The starting design was a 91-residue minibinder, set against an SMI1/KNR4 family (SUKH-1) protein from Duganella sp. CF458.

The target: MADFGDLEQALGYLLPESFKQHYIRYNGGAPSDTQVPGDDAWEPTEVAMFYSIKHPLPGQDSTSEMLNHFQAMRAKRVIPDFFLPFAWDPGGNFFGLDLRDEGVAYYATDVFDPALSQAENYKKAQRHVARSFEHFLEILEPNPDASW

The starting binder: SIAERVAREAGLGEEYEKVKEILINNPPPSKDDSYRLNWLKKALEQPDRDSRRKGAKYLYRIFRAKFKRSGSELFKIIADFFESAIEFFER

Computed backbone of the complex, before any changes:
């Protein structure tokens, strides 16, 4: 059963309609266009995989499911409660929804400092990527160098 | 292993073992200890030299960026390995 209600209840936030519509059609997995363009401060990065809802991805454990992953990262105090990771890059960093404004951010956990609060770690290491999930899907580009 | 043999043929056998150890001991928070190792193996186990070069270049860029952002010597060691591998595969 589609359980956006269960996910929303666990998060304490409503999910954007475009996000729900995407997951109705494509429940996780690897995109064909992977590259997130860089800017003056950030190198380009890649989407490796979208987390799935309710059904683990092939060859992955239950933490490939979005809610399970969110709960695991909350338990480890890695993410603030308003950041829902929906994809990972090849190095294991996150793309996620900022549930407060429906924007998309990249969170580079490479600089994670356990002595800092979750909010402080996120603030120092996040990059705003797109104004919405729909916009995020629109900016993805082919990367022929990712095929090897 | 194929990846180990390829690294030894490139003259990078000791470097490969060090990089493998770093990757196993330093997984990202969301992944287990095999995640980054599997990317290393995938690149080196490509069937031909040009595909290995492309994989090494892709991973070089990733770990170079991680070094730039974190200052971590561990990521520099990994990036340097892939830089050396690119150079060998380009010959």
């Amino acid at each position: 059963m589609a359980d956006f209600g269960d996910l929303e209840q666990a998060l304490g936030y409503l999910l954007p309609e475009s996000f729900k519509q995407h997951y109705i059609r494509y429940n996780g997995g690897a995109p064909s266009d992977t590259q997130v363009p860089g800017d003056d401060a950030w190198e380009p990065t890649e989407v490796a995989m979208f987390y799935s809802i309710k059904h683990p991805l092939p060859g992955q454990d239950s933490t490939s499911e979005m809610l399970n992953h969110f709960q695991a990262m909350r338990a480890k105090r890695v993410i603030p409660d308003f950041f829902l990771p929906f994809a990972w890059d090849p190095g294991g960093n996150f793309f996620g929804l900022d549930l407060r404004d429906e924007g998309v951010a990249y969170y580079a956990t490479d600089v994670f400092d356990p002595a800092l609060s979750q909010a402080e770690n996120y603030k120092k290491a996040q990059r705003h990527v797109a104004r919405s999930f729909e916009h995020f899907l629109e900016i993805l580009e082919p990367n022929p160098d990712a095929s090897w | 292993s194929i990846a180990e043999r390829v690294a030894r043929e490139a003259g990078l056998g000791e470097e490969y073992e060090k990089v493998k150890e770093i990757l196993i001991n330093n997984p990202p928070p969301s992944k287990d200890d095999s995640y980054r190792l599997n990317w290393l193996k995938k690149a080196l186990e490509q069937p031909d030299r040009d595909s290995r070069r492309k994989g090494a270049k892709y991973l070089y860029r990733i770990f170079r960026a991680k070094f730039k952002r974190s200052g971590s010597e561990l990521f520099k060691i990994i990036a340097d390995f892939f830089e050396s591998a690119i150079e060998f595969f380009e010959r």

Every structure and binding effect that follows, however believable, was computed rather than measured.

The binder sat on its target with one loop and two helices. Its loop around Ser30 lay against the target's Val78, Trp88, Gly92 and Phe94. Its third and fourth helices gathered around the target's Pro90 and Trp148, while its Arg36, Lys66 and Lys68 paired with the target's acidic Asp110 and Glu43. This was our first running best.

## Mutant 1

Ser30→Leu + Arg69→Phe left the binder's predicted hold on the target looser. Loop residue Ser30 had nestled against the target's His69, Met73 and Phe94 and hydrogen-bonded to its Gly92 backbone, while Arg69, on the fourth helix, had leaned on the target's Trp42. The mutant could not be placed reliably, so we can only suspect that leucine crowded the site.

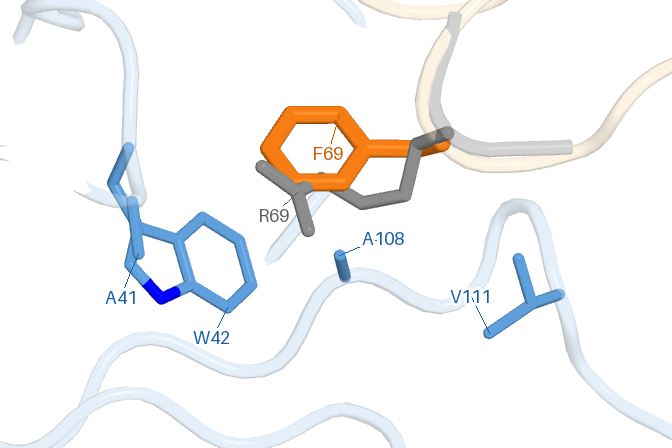
Arg69→Phe near the target's Trp42, with the mutant laid onto the earlier pose; old side chains are gray, new ones orange and target residues blue. Here and below, any dashes link polar atoms that lie close in one sampled model; the description keeps to bonds found in a majority of the models.

## Mutant 2

The Pro29→Ala + Arg36→Tyr + Arg69→Asp + Ser70→Gly mutant was predicted to bind about as well as the running best, which stayed. Ala29 kept the target's Val78 but lost its Thr109. Tyr36 gave up the salt bridge to the target's Asp110, Asp69 still met its Trp42, and position 70 remained marginal. The binder's Lys66 gained a hydrogen bond to the target's Gly91 backbone, perhaps offsetting the losses.

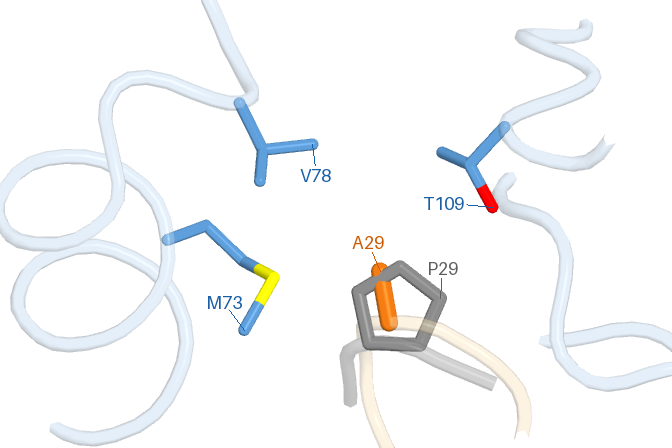
Pro29→Ala beside the target's Met73, Val78 and Thr109.

## Mutant 3

Once Pro28→Asn + Ser30→Met was made, the predicted interaction was undermined. Pro28 had rested on the target's Gly92, and where the new side chains lay was uncertain. For a second time, a larger residue at binder position 30 accompanied a loss, suggesting limited room.

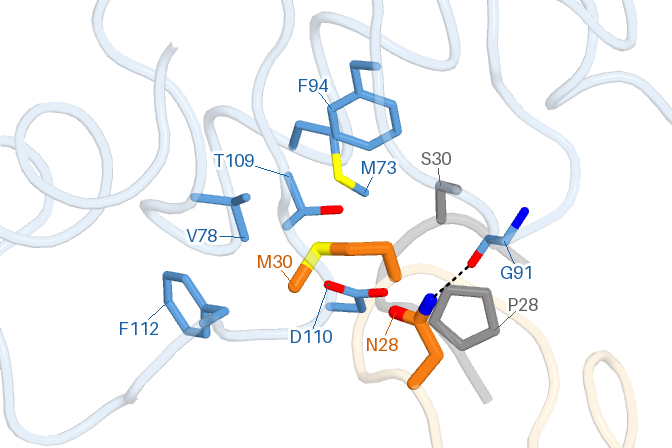
Ser30→Met and Pro28→Asn near the target's Met73, Gly91 and Phe94.

## Mutant 4

Trp39→Leu + Tyr58→Phe tightened the modelled hold, and this became the running best. On the fourth helix, Phe58 kept the tyrosine's packing against the target's Glu46, Pro90, Ala146 and Trp148, so the hydroxyl seemed dispensable. On the third, Leu39 only grazed the target's Pro90 and Trp148, where tryptophan had packed, and the binder's Tyr35 lost hydrogen bonds. These contacts did not explain the gain.

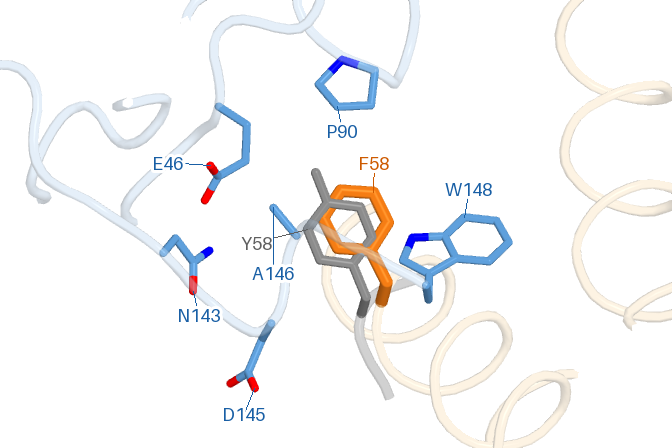
Tyr58→Phe among the target's Glu46, Pro90, Ala146 and Trp148.

## Mutant 5

The Pro28→Leu + Lys31→Tyr mutant came out as a weaker predicted binder than the running best. In the loop, Leu28 reached beyond the target's Gly92 to Asp110, and the binder's Arg36 lost its bonds to the target's Gly91 and Asp110. Tyr31 hardly met the target's Trp88, where lysine had packed. A long, flexible chain may have fitted that ring better.

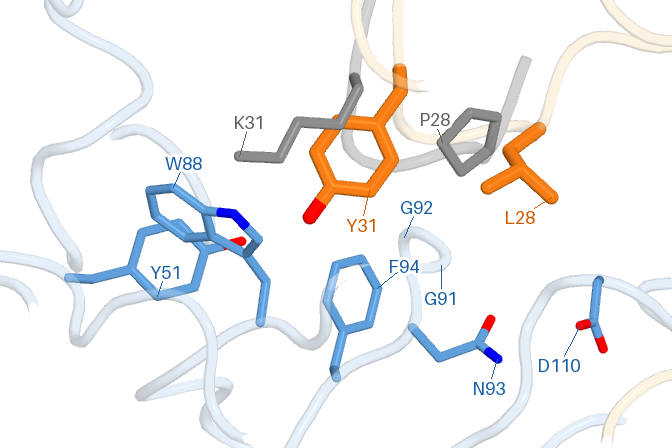
Lys31→Tyr and Pro28→Leu beside the target's Trp88, Gly92 and Asp110.

## Mutant 6

With Ser30→Gly + Ser34→Thr + Glu45→Ser + Lys68→Arg, the computed interaction was strengthened, and all four were carried forward. Gly30 gave up serine's hydrogen bond and most of its packing, while positions 34 and 45 stayed clear of the target. On the fourth helix, Arg68 formed a salt bridge with the target's Glu43, which lysine by then only brushed. Arginine's broad charged tip suits a carboxylate, though we cannot credit it alone.

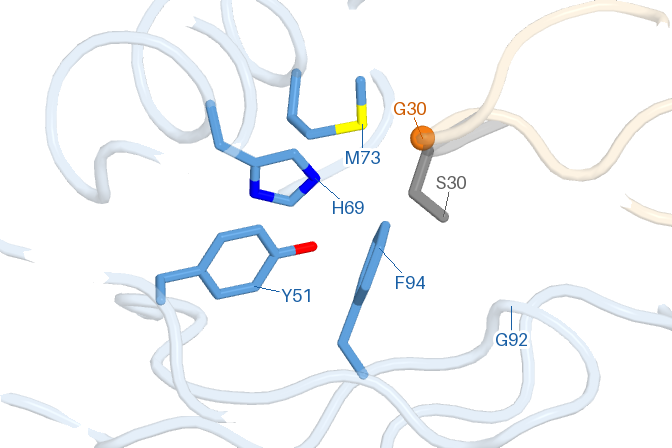
Ser30→Gly facing the target's His69, Met73, Gly92 and Phe94.

## Mutant 7

Tyr35→Gln + Ser51→Met + Ile62→Glu + Ser70→Gly left the predicted hold far looser. Tyr35 and Ile62 had both packed on the target's Pro90. Gln35 lost that packing and a backbone hydrogen bond, and Glu62 put a negative charge near the target's Asp89, probably repelling it. Gly70 made no lasting contact, and Met51's new packing on the target's Trp148 did not rescue the mutant.

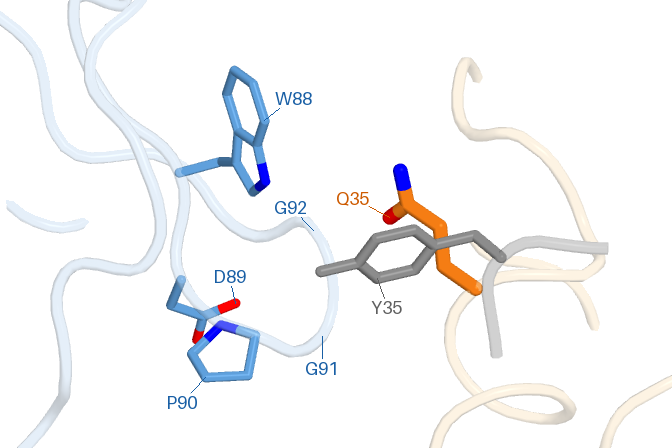
Tyr35→Gln near the target's Trp88, Pro90 and Gly91.

## Mutant 8

The Gln46→Val + Lys66→Leu mutant was modelled as weaker than the running best. Loop residue 46 let go of the target's Trp148. Leu66 still touched the target's Asp110 but had no charge for a salt bridge. The binder's Arg61 and Arg64 found the target's Glu46 and Glu43, apparently without making up the difference.

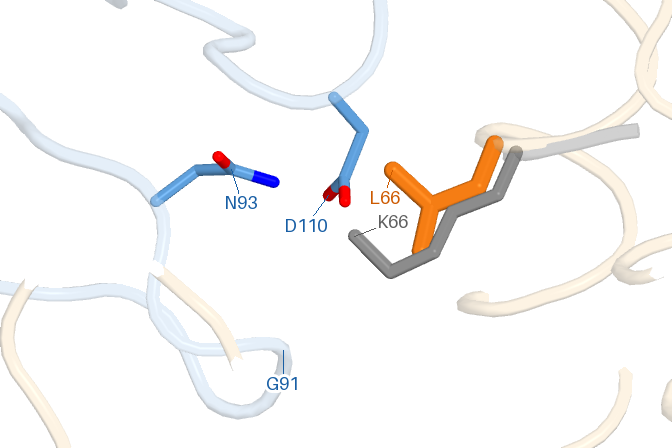
Lys66→Leu beside the target's Gly91, Asn93 and Asp110.

## Mutant 9

Once Ala43→Glu + Arg69→Leu was made, the predicted interaction was badly undermined, with no trustworthy pose. The binder's Ala43 had packed on the target's Trp148, and its Arg69 on Trp42. A larger, charged residue may have been unwelcome where alanine met the ring, but either mutation could have been responsible.

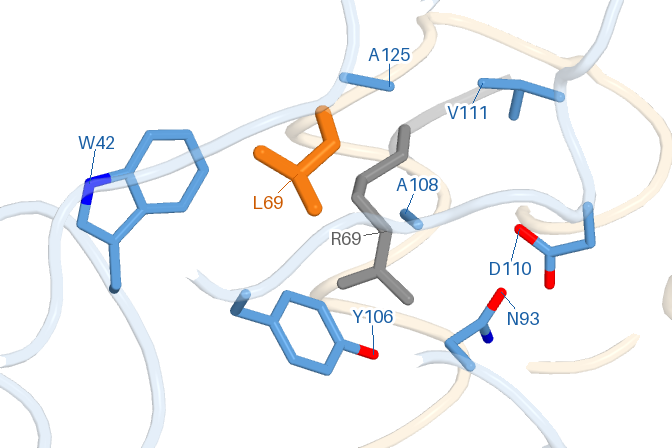
Arg69→Leu near the target's Trp42, Ala108 and Asp110.

## Mutant 10

Lys31→Arg + Phe58→Met + Arg61→Ser + Arg68→Asp greatly loosened the computed hold, and the binder's placement became uncertain. Arg61 had been peripheral, but Lys31 had covered the target's Trp88, and Phe58 its Pro90 and Trp148. Losing that phenyl ring plausibly hurt, as did putting an acid where Arg68 had paired with the target's Glu43.

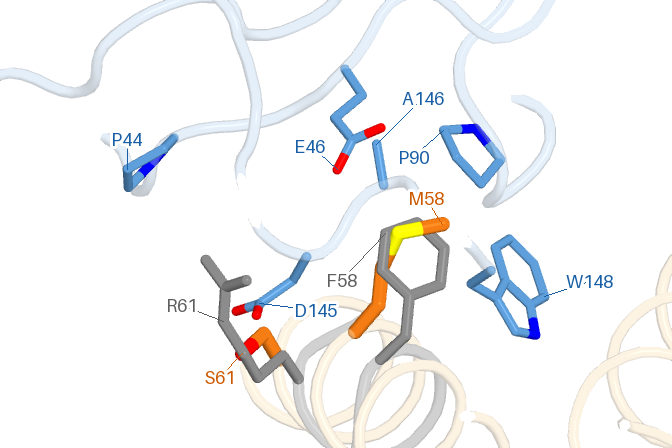
Phe58→Met and Arg61→Ser near the target's Glu46, Pro90 and Trp148.

## Mutant 11

The Arg36→Ser + Phe82→Leu mutant was the stronger predicted binder and became the running best. On the third helix, Ser36 abandoned arginine's bonds to the target's Gly91 and Asp110, while position 82, on the fifth, had no steady contact before or after. The binder's Arg64 gained a salt bridge to the target's Glu43. Perhaps Arg36 was redundant, since the binder's Lys66 also served the target's Asp110, but the contacts left the gain largely unexplained.

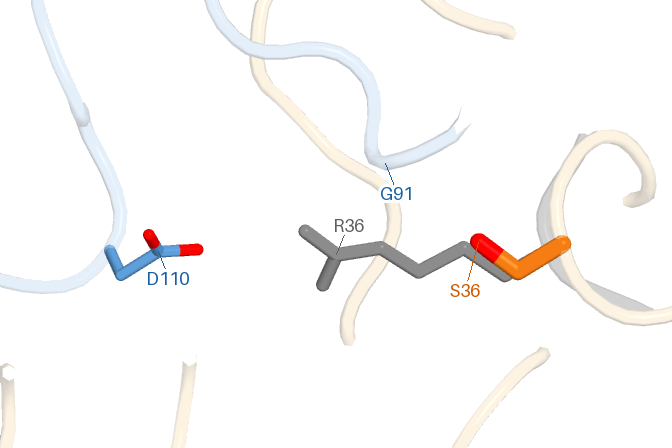
Arg36→Ser opposite the target's Gly91 and Asp110.

## Mutant 12

With Pro29→Leu + Ala43→Thr + Phe58→Tyr + Arg69→Tyr, the modelled interaction was severely weakened, and no dependable pose emerged. All four positions had been in contact: Pro29 with the target's Val78 and Thr109, Ala43 and Phe58 with its Trp148, and Arg69 with its Trp42 and, by now, Ala108 and Asp110. Tyr58 had been accommodated at the start, so suspicion fell more on the other three.

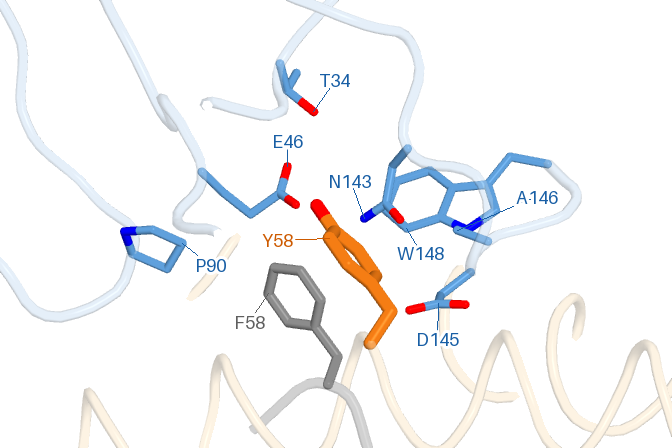
Phe58→Tyr near the target's Glu46, Pro90 and Trp148.

## Mutant 13

Leu39→Pro + Gly55→His left the predicted hold looser and shifted the binder on the target. Pro39 packed on the target's Pro90, which leucine had only skimmed, while His55 lost glycine's faint touch on its Trp148. The binder's Lys31 slid from the target's Trp88 to Phe94, and its Tyr35 lost hydrogen bonds. Proline cannot donate a backbone hydrogen bond and may have distorted the third helix.

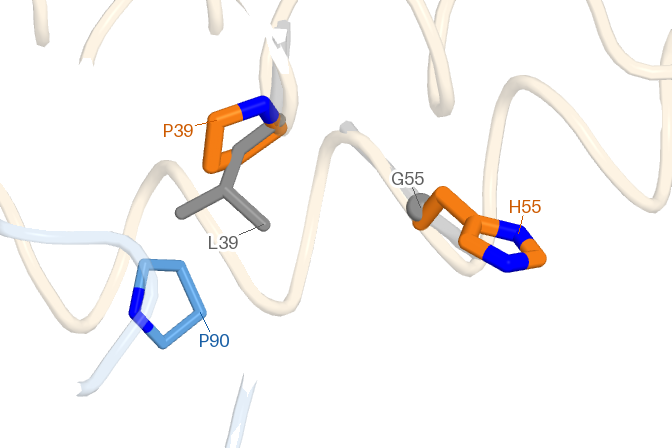
Leu39→Pro and Gly55→His with the target's Pro90, the old binder laid onto the new pose.

## Mutant 14

The Leu39→Gln + Gln46→Glu + Lys66→Arg + Phe75→Arg mutant was predicted to be far weaker, and its position was unresolved. Leu39 and Phe75 had scarcely reached the target, whereas Gln46 had packed on its Trp148 and Lys66 had bonded to its Gly91 and Asp110. Keeping a positive charge at 66 was not enough here, though the other mutations clouded the cause.

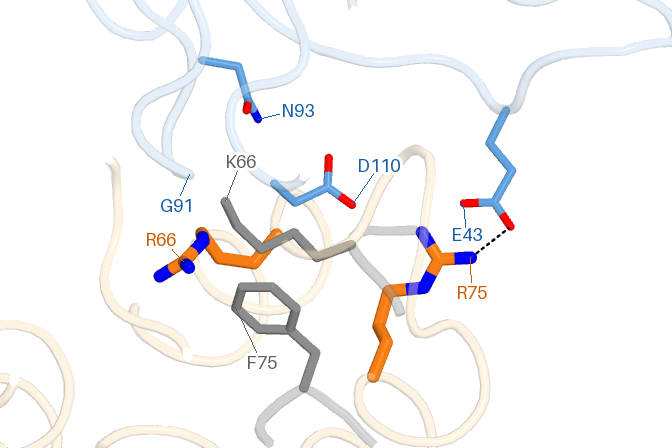
Lys66→Arg and Phe75→Arg near the target's Gly91 and Asp110.

## Mutant 15

Once Pro28→Asn + Arg69→Ser was made, the computed interaction was sharply undermined. Asn28 traded packing on the target's Gly92 for hydrogen bonds to its Gly91, Gly92, Asn93 and Thr109. But Ser69 lost the target's Asp110 and nearly all contact with its Trp42, and the binder's Tyr35 and Lys66 lost their bonds to the target's backbone. New hydrogen bonds did not guarantee a better design.

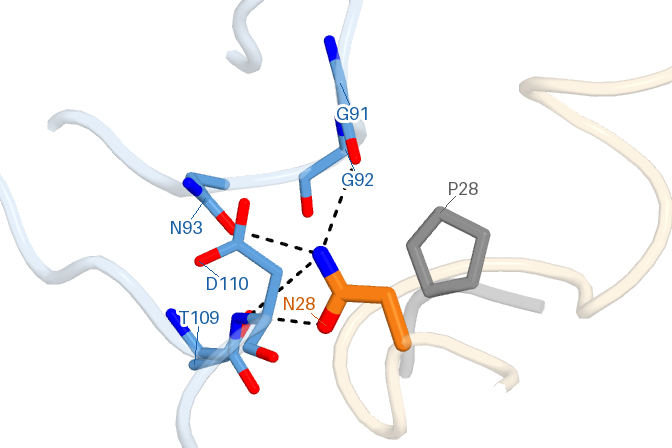
Pro28→Asn among the target's Gly91, Gly92, Asn93 and Thr109.

## Mutant 16

Arg68→Tyr + Arg69→Lys left the predicted hold much looser than in the running best. Tyr68 lost the salt bridge to the target's Glu43. Lys69 kept the one to its Asp110 but no longer packed on its Trp42, perhaps because lysine lacks arginine's flat tip for lying against a ring.

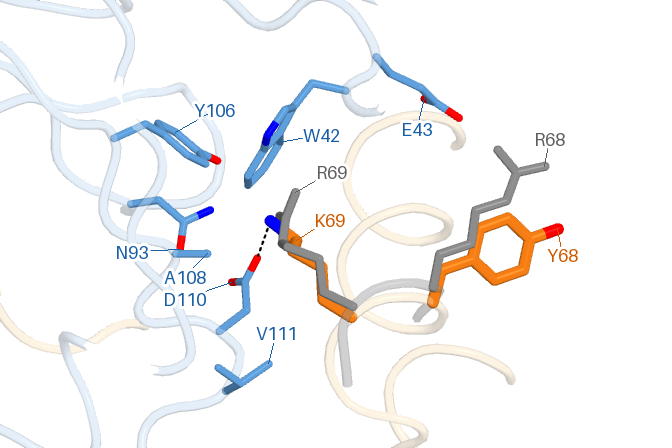
Arg69→Lys and Arg68→Tyr beside the target's Trp42, Glu43 and Asp110.

## What the target wanted

The overall best was mutant 11, carrying Ser30→Gly + Ser34→Thr + Arg36→Ser + Trp39→Leu + Glu45→Ser + Tyr58→Phe + Lys68→Arg + Phe82→Leu. It was predicted to bind far better than the start, with a confidently modelled interface.

Its sequence: SIAERVAREAGLGEEYEKVKEILINNPPPGKDDTYSLNLLKKALSQPDRDSRRKGAKFLYRIFRAKFRRSGSELFKIIADFLESAIEFFER

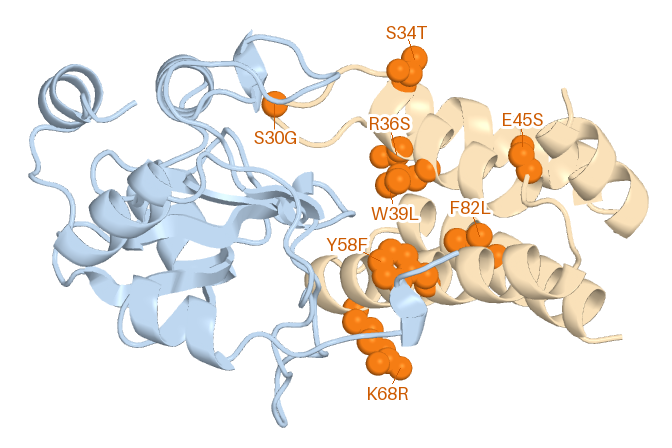
The whole final complex, with the target pale blue, the binder pale orange and the side chains that differ from the start as orange spheres.

Because mutations always came in groups, the lessons for single positions are inferences. The predictions favored covering the target's Pro90 and Trp148 with aromatic and nonpolar side chains, namely the binder's Tyr35, Phe58, Ile62 and small Ala43, flanked by Lys42 and Gln46. In the binder's loop, they favored Pro28 on the target's Gly92, Pro29 on its Val78, Lys31 along its Trp88, and a tiny residue at 30.

They also favored positive charge on the fourth helix: Arg64 and Arg68 for the target's Glu43, and Lys66 and Arg69 for its Asp110, with Arg69 also lying on its Trp42. That last preference depended on context, since an early mutant tolerated aspartate at 69.

The choices to avoid, by these predictions, were bulk at binder position 30, replacing Pro28, proline at 39, and acids at 62 or 68, facing the target's own. More contact was not always better, as the best design had given up both Arg36 and Trp39.